The surface that this binder covered was a mixture of exposed hydrophobic side chains and acidic ones, spread over several strands and the loops beside them. It belonged to a DUF1344 domain-containing protein from Hyphomicrobiales, and the sequence may represent just one domain.

The target: MRKFAYISFFIASLFPVFAHADDAEGTITAIDQNTDTIFLDNGISYKLPGEFDYSVLNMGMKVIVFYDAQGDNRYITDIEPQDS

The starting design, a helical minibinder of 93 residues: PPSSLAYRIFLAHYRLGGAEGIIERLRRFRRRIAEAPPSKLERRYRAFLRRARAFREAVESGEAGEDLRLSEDEFERVERRILAIAERRLAAQ

Every structure and every effect on binding here came from computer prediction, with nothing measured at the bench. Each variant was built on the best design up to that point, which I'll call the parent sequence, and was compared with it.

## Variant 1: Lys40Glu

The first change, Lys40Glu, reversed the charge of a binder loop residue that formed a salt bridge with target Asp22. In the prediction, it seemed strongly unfavorable to binding. The variant could not be placed reliably on the target, so its contacts were unknown, but repulsion between the acids was a plausible cause. Lys40 stayed.

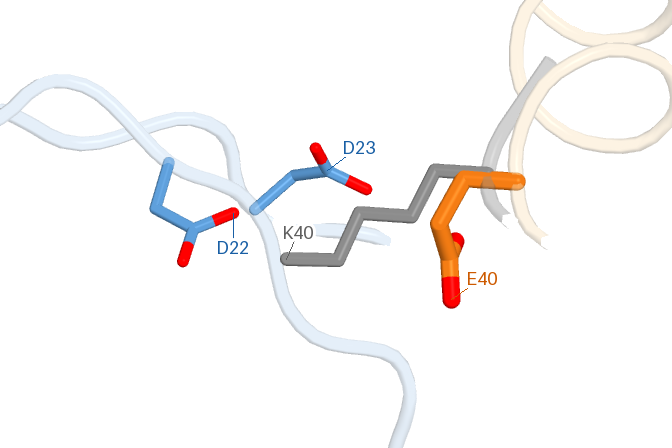
Lys40Glu, overlaid on the parent's pose near target Asp22 and Asp23, with the old side chain gray, the new one orange and target residues blue. Each close-up shows one of several predicted models, with close polar atoms joined by dashes; the text goes by what most predictions agree on, which may be fewer bonds.

## Variant 2: Phe29Met

In the binder's second helix, Phe29Met replaced a ring that rested against target Phe66. The result was predicted to be a better binder, and it became the parent sequence. Methionine kept the Phe66 contact, while binder Leu16 lost touch with target Phe52. Perhaps a flexible chain fitted the target's ring more comfortably, though the contacts alone didn't explain the gain.

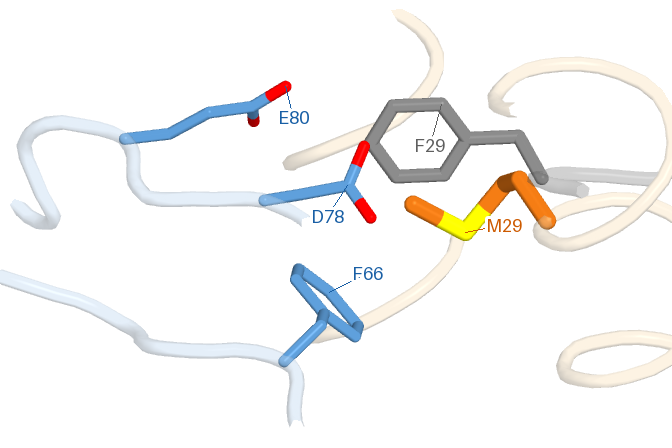
Phe29Met beside target Phe66, Asp78 and Glu80.

## Variant 3: Leu5Tyr

Near the start of the first helix, Leu5Tyr enlarged a side chain lying against target Met61 and Pro81. For the modelled complex, this change was affinity-neutral, and it was set aside. Tyrosine touched the same partners, which suggested room for a ring but no particular reward for one.

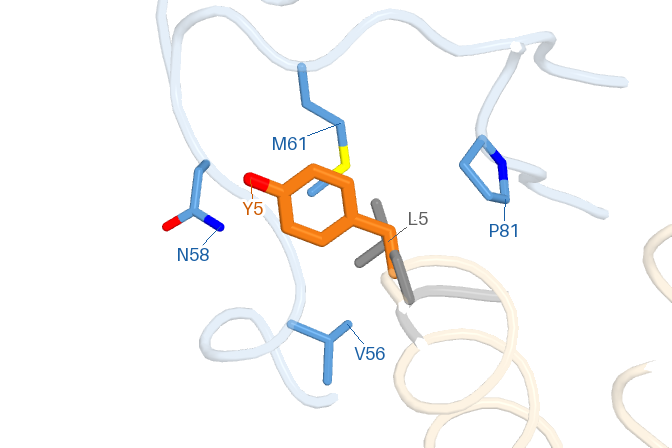
Leu5Tyr with target Val56, Asn58, Met61 and Pro81.

## Variant 4: Arg51Met

Arg51Met removed a third-helix charge that paired with target Asp78 and Glu80. The computed verdict on binding was no real change, so arginine remained. Methionine found no lasting partner, and the binder shifted, bringing its Arg8 into a salt bridge with target Asp53. That rearrangement may have offset the lost pairings.

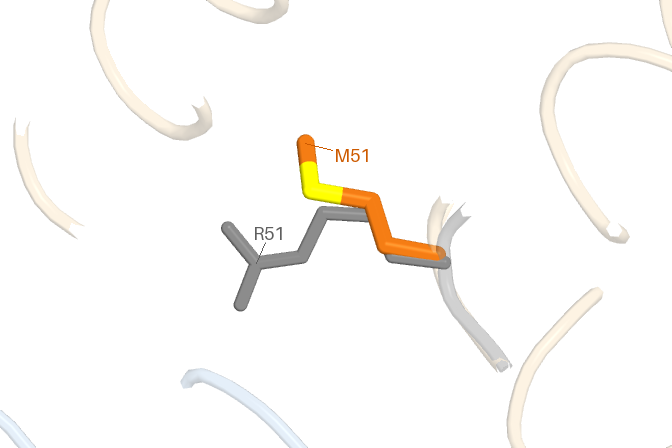
Arg51Met, with the old binder overlaid on the new pose and no target residue near enough to draw.

## Variant 5: Leu5Pro

Leu5Pro was another change to the leucine that touched target Met61 and Pro81. Placed in the parent sequence, it appeared favorable to predicted binding and was carried forward. Proline touched only Pro81, and binder Ile9 now reached target Leu57. Proline often suits the first turn of a helix, so it may have helped seat this end.

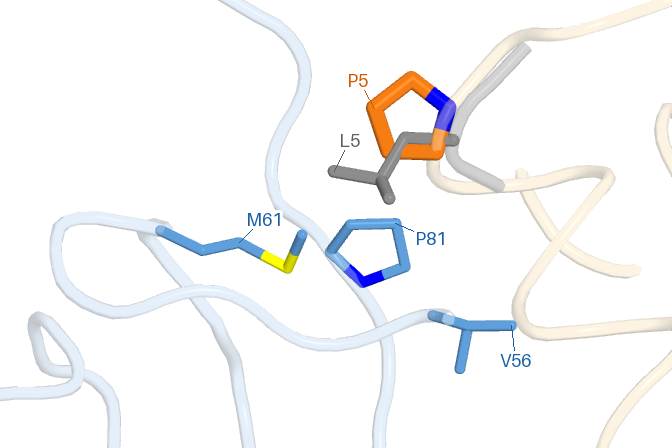
Leu5Pro near target Val56, Met61 and Pro81.

## Variant 6: Tyr7Ala, His13Met, Arg51Lys

Tyr7Ala, His13Met and Arg51Lys came together. Binder Tyr7 had no stable target contact. His13 lay against target Phe52 and Asp78 and hydrogen-bonded to the Ile79 backbone, while Arg51 paired with target Asp78 and Glu80.

This was likely a better binder, by the prediction, and all three changes entered the parent sequence. Met13 touched only target Phe52, Lys51 kept arginine's salt bridges, and Ala7 stayed out of contact. Methionine may have suited its aromatic neighbor, but no single change could take the credit.

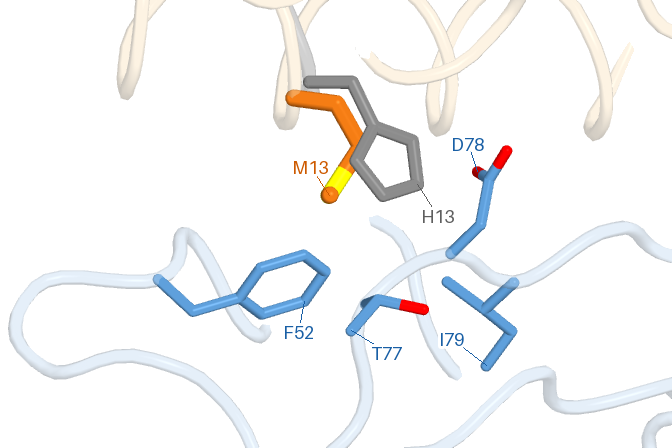
His13Met with target Phe52, Thr77, Asp78 and Ile79.

## Variant 7: Arg28Tyr

Arg28Tyr replaced a second-helix residue that formed a salt bridge with target Asp68 and leaned on Thr77. In the computed complex it was an affinity-neutral change, and it wasn't kept. Tyrosine only grazed target Ala21 and Asp68, while binder Arg32 traded target Phe66 and Thr77 for Ala21. Apparently the salt bridge from position 28 was dispensable.

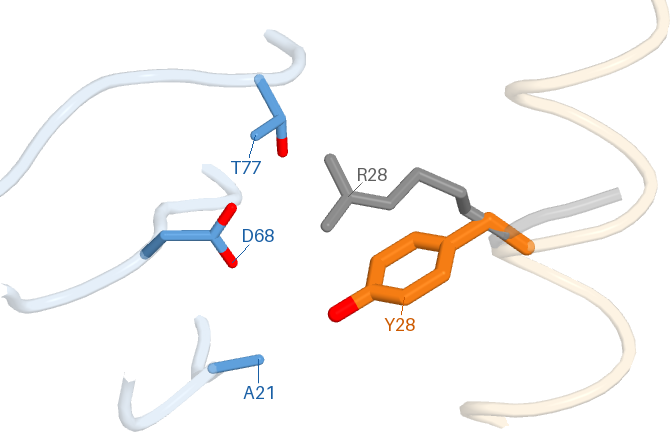
Arg28Tyr near target Ala21, Asp68 and Thr77.

## Variant 8: Ile9Leu, Met29Lys, Arg43His

Next came Ile9Leu, Met29Lys and Arg43His. Binder Ile9 nestled among target Val56, Leu57, Ile79 and Pro81, and Met29 met target Phe66. Arg43, in the third helix, paired with target Asp23 and Glu25 and touched Ile64.

The predicted outcome for binding was a large loss, and the parent sequence stood. Leu9 touched target Val56, Glu80 and Pro81. Lys29 left the ring for target Glu80, and His43 held only target Glu25, with a hydrogen bond. Losing both hydrophobic contact and salt bridges probably hurt, though the blame couldn't be divided.

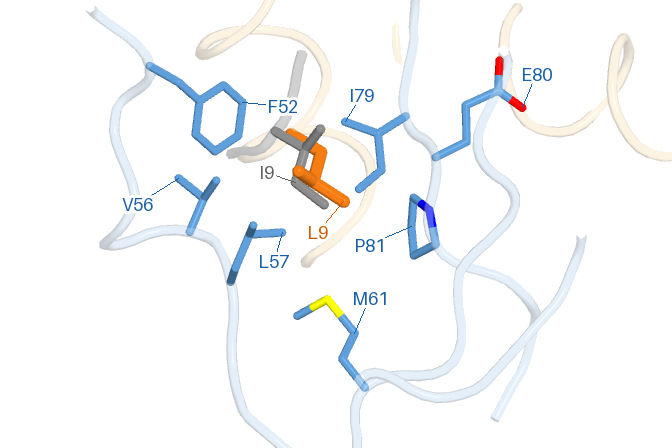
Ile9Leu among target residues including Val56, Leu57, Ile79 and Pro81.

## Variant 9: Arg28Tyr, Arg32Gln, Lys40Gly

Arg28Tyr returned alongside Arg32Gln and Lys40Gly. Both second-helix arginines engaged target Asp68 and Thr77, with Arg32 also lying on target Phe66, and Lys40 paired with target Asp22.

Together, the changes seemed very unfavorable to modelled binding and were dropped. Tyr28 rested on target Ala21, Gln32 merely brushed it, and Gly40 had no consistent partner. Since Arg28Tyr alone was tolerated, the likely cause lay with the other changes, or with the combined removal of positive charge facing an acidic surface.

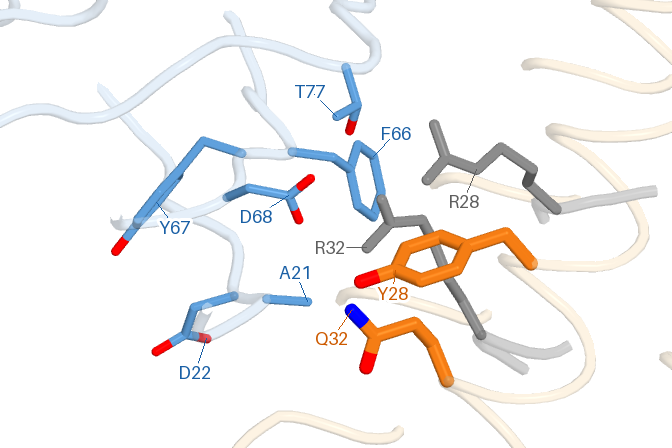
Arg32Gln and Arg28Tyr near target Ala21, Asp22, Phe66, Asp68 and Thr77.

## Variant 10: Ala12Glu, Arg27Tyr, Lys51Phe

This variant combined Ala12Glu, Arg27Tyr and Lys51Phe. Binder Ala12, in the first helix, sat against target Phe52 and Val56. Arg27 had no regular partner, and Lys51 bridged target Asp78 and Glu80.

The prediction was a poorer binder than the parent sequence, which was retained. Glu12 kept alanine's contacts and hydrogen-bonded to the backbone of target Asp53, but came close to that residue's negative charge, and binder Arg15 lost its salt bridge there. Phe51 hardly reached target Glu80, and Tyr27 remained unengaged. Crowding and repulsion at position 12 may have contributed.

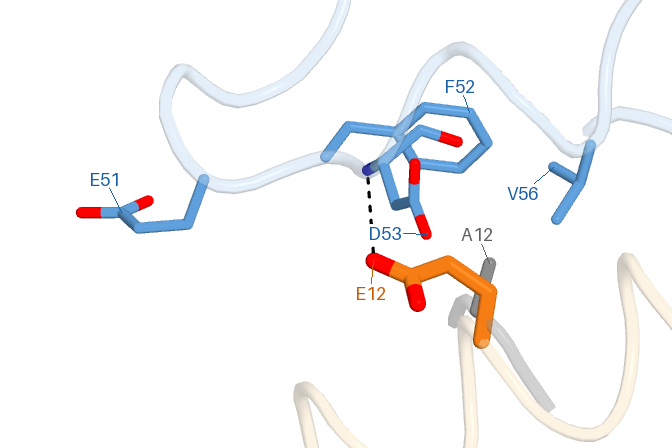
Ala12Glu beside target Glu51, Phe52, Asp53 and Val56.

## Variant 11: Leu16Ala, Arg44His, Leu70Glu

Leu16Ala, Arg44His and Leu70Glu fell in the first, third and fourth helices. Binder Leu16 covered target Pro49, Glu51 and Phe52. Arg44 paired with target Asp22 and Asp23 and touched Phe66, while Leu70 made no sustained contact.

For the predicted complex, the set was affinity-neutral and wasn't adopted. Ala16 kept only target Pro49, His44 hydrogen-bonded to target Asp23 and still touched Phe66, and Glu70 found no partner. New contacts elsewhere, such as binder Met13 on target Pro49, may have compensated.

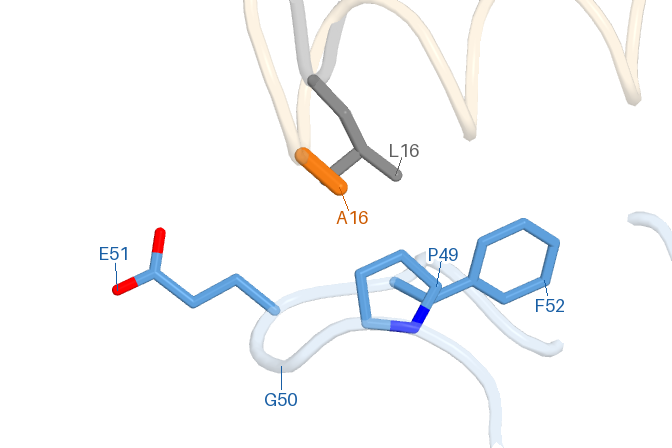
Leu16Ala with target Pro49, Gly50, Glu51 and Phe52.

## Variant 12: Arg28Asn

Arg28Asn shortened the side chain that reached target Asp68 and Thr77. The call on predicted binding was essentially no change, and arginine stayed. Asparagine made no lasting contact, and binder Arg32 lost its hydrogen bond to target Thr77. As with tyrosine, position 28 appeared to contribute little by itself.

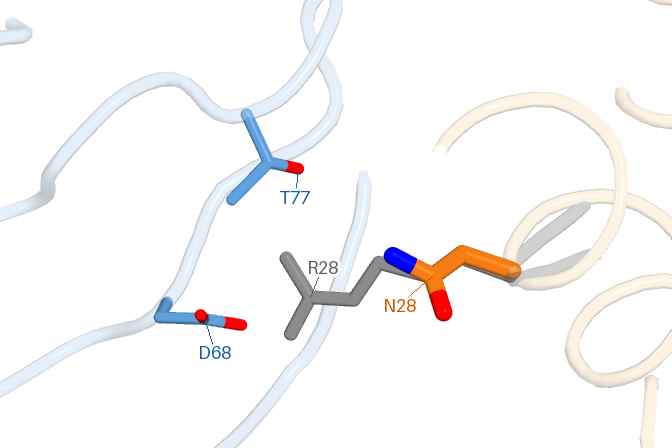
Arg28Asn near target Asp68 and Thr77.

## Variant 13: Ala12Leu

Ala12Leu put a larger hydrophobic group where alanine met target Phe52 and Val56. In the parent sequence, it looked strongly unfavorable to computed binding and was discarded. Leucine touched those residues and target Asp53, but binder Arg8, Ile9 and Leu16 lost their contacts with target Val56, Leu57 and Pro49, respectively. The extra bulk probably kept the first helix from lying close, which would also fit the Ala12Glu-containing variant.

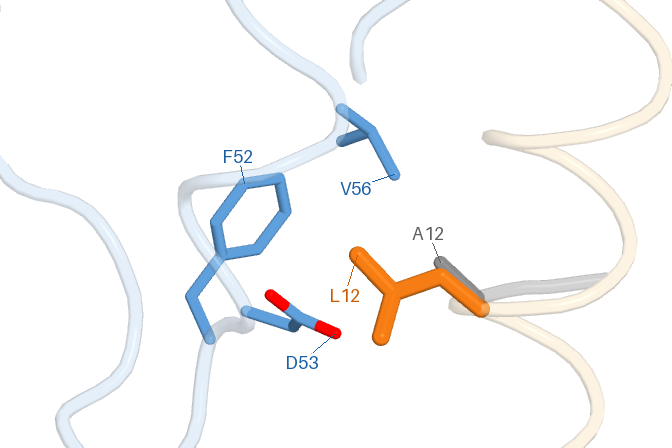
Ala12Leu, with the old binder overlaid on the new pose, beside target Phe52, Asp53 and Val56.

## Variant 14: Ile9Met

Ile9Met put an unbranched chain where isoleucine touched target Val56, Leu57, Ile79 and Pro81. It was expected to bind about as well as the parent sequence, so Ile9 remained. Methionine kept those partners and added target Met61 and Glu80, while binder Arg43 lost its salt bridge to target Glu25. The patch may already have been adequately filled.

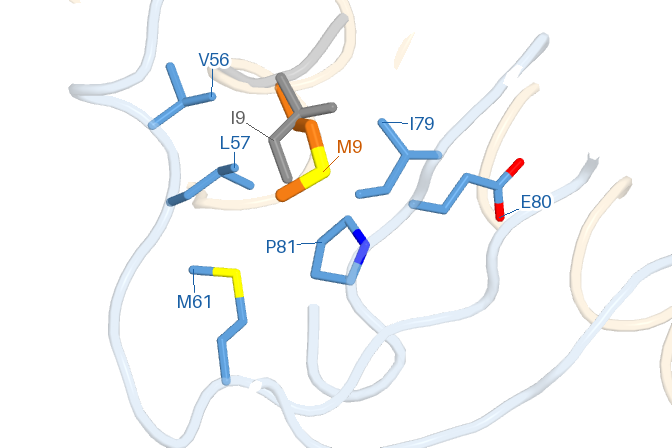
Ile9Met among target Val56, Leu57, Met61, Ile79, Glu80 and Pro81.

## Variant 15: Arg8Tyr

Arg8Tyr changed a first-helix residue that leaned on target Val56. It was affinity-neutral in the modelled complex and wasn't carried forward. Tyrosine leaned on the same valine, suggesting that either a ring or arginine's hydrocarbon stem could supply this contact.

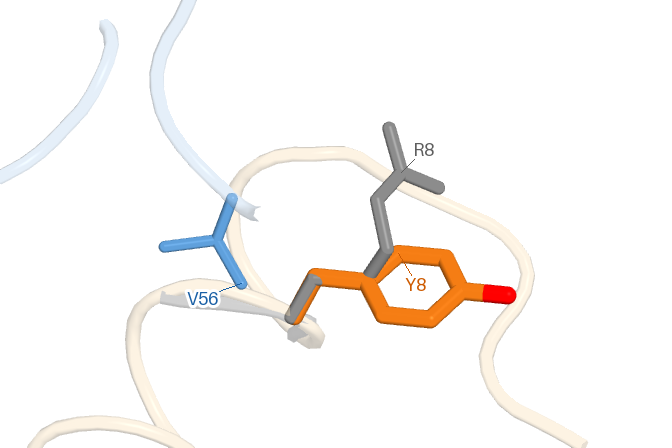
Arg8Tyr beside target Val56.

## Variant 16: Pro5Asp

Pro5Asp introduced an acid where the binder's proline touched target Pro81. The binding prediction came back about unchanged, and proline stayed. Aspartate touched target Met61 and Pro81. Like proline, it is often comfortable at the start of a helix, so that preference may have mattered more here than hydrophobic bulk.

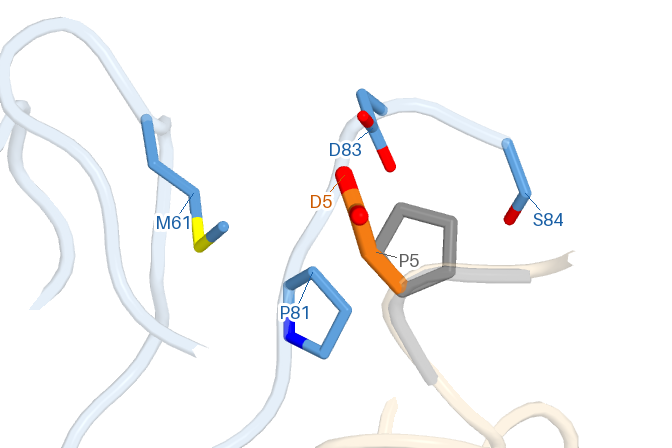
Pro5Asp near target Met61, Pro81, Asp83 and Ser84.

## Variant 17: Arg50Lys

In the third helix, Arg50Lys replaced a residue that hydrogen-bonded to the backbone of target Pro81 and Gln82. It seemed inconsequential for predicted binding, and the parent sequence stood. Lysine lay against both residues without those hydrogen bonds, which implied that they added little.

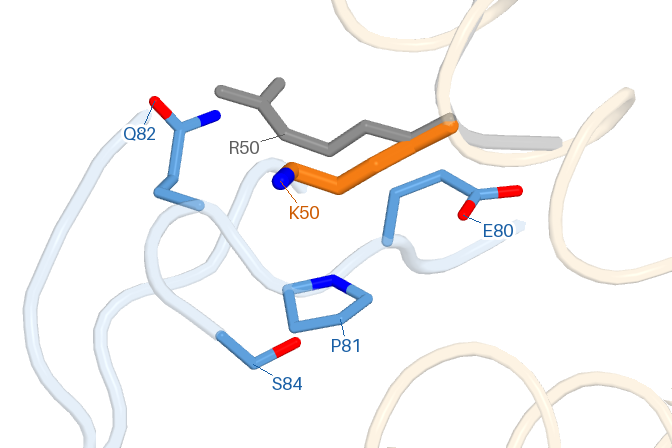
Arg50Lys with target Glu80, Pro81, Gln82 and Ser84.

## Variant 18: Leu16Met, Arg28Tyr, Arg43His

Leu16Met was combined with Arg28Tyr and Arg43His. Binder Leu16 covered target Pro49, Glu51 and Phe52, Arg28 engaged target Asp68 and Thr77, and Arg43 bridged target Asp23 and Glu25.

The variant was predicted to be a much poorer binder and wasn't kept. Met16 preserved leucine's contacts, Tyr28 met target Ala21, Phe66 and the Asp22 backbone, and His43 held only target Glu25. Binder Arg32 moved from target Phe66 and Thr77 to Asp22 and Asp23, and binder Lys40 lost its salt bridge. Both variants containing Arg43His fared badly, making it a suspect, but it was never tried alone.

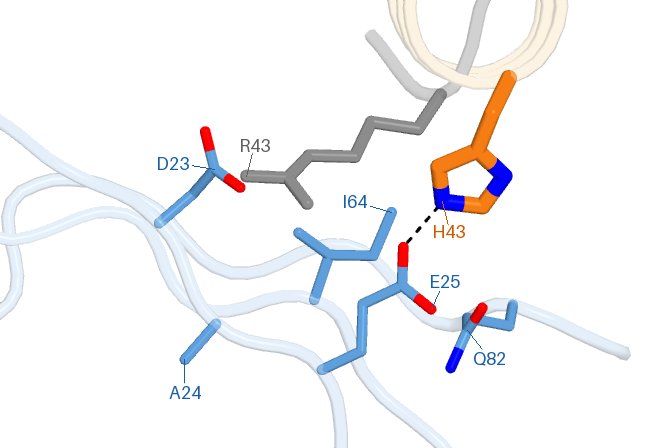
Arg43His near target Asp23, Glu25 and Ile64.

## The design that emerged

The best design overall was variant 6, which carried Leu5Pro, Tyr7Ala, His13Met, Phe29Met and Arg51Lys. It was predicted to bind far better than the starting design, with a confidently modelled interface.

Its sequence: PPSSPAARIFLAMYRLGGAEGIIERLRRMRRRIAEAPPSKLERRYRAFLRKARAFREAVESGEAGEDLRLSEDEFERVERRILAIAERRLAAQ

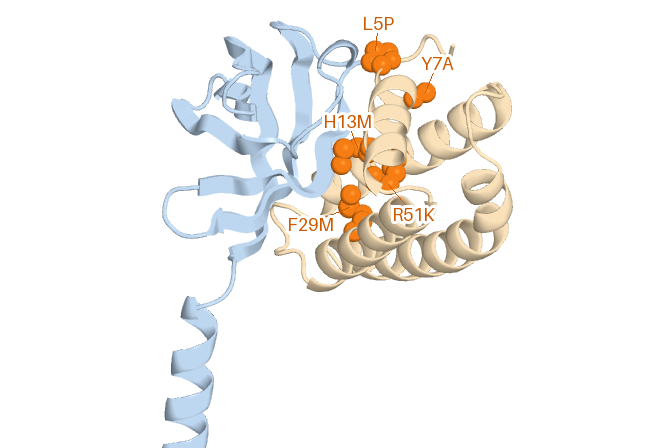
The whole final complex, with the target pale blue, the binder pale orange and side chains that differ from the start as orange spheres.

## What this target wanted

The predictions favored a first helix lying close against the target's hydrophobic patch around Phe52, Val56 and Pro81. In the binder, that meant a small alanine at 12, isoleucine or methionine at 9, and proline or aspartate at 5, with Met13 and Leu16 completing the face in the best design. At binder position 29, methionine was preferred to phenylalanine against target Phe66.

They also favored positive side chains facing the target's acids. The clearest case was binder Lys40 opposite target Asp22, while support for binder Arg32 and Arg43 came only from combined changes. Binder positions 8, 28, 50 and 51 tolerated the single changes tried, so not every salt bridge or hydrogen bond appeared essential. What the predictions disfavored was bulk at 12, an acid at 40, and combinations that stripped away the arginine at 32 or 43.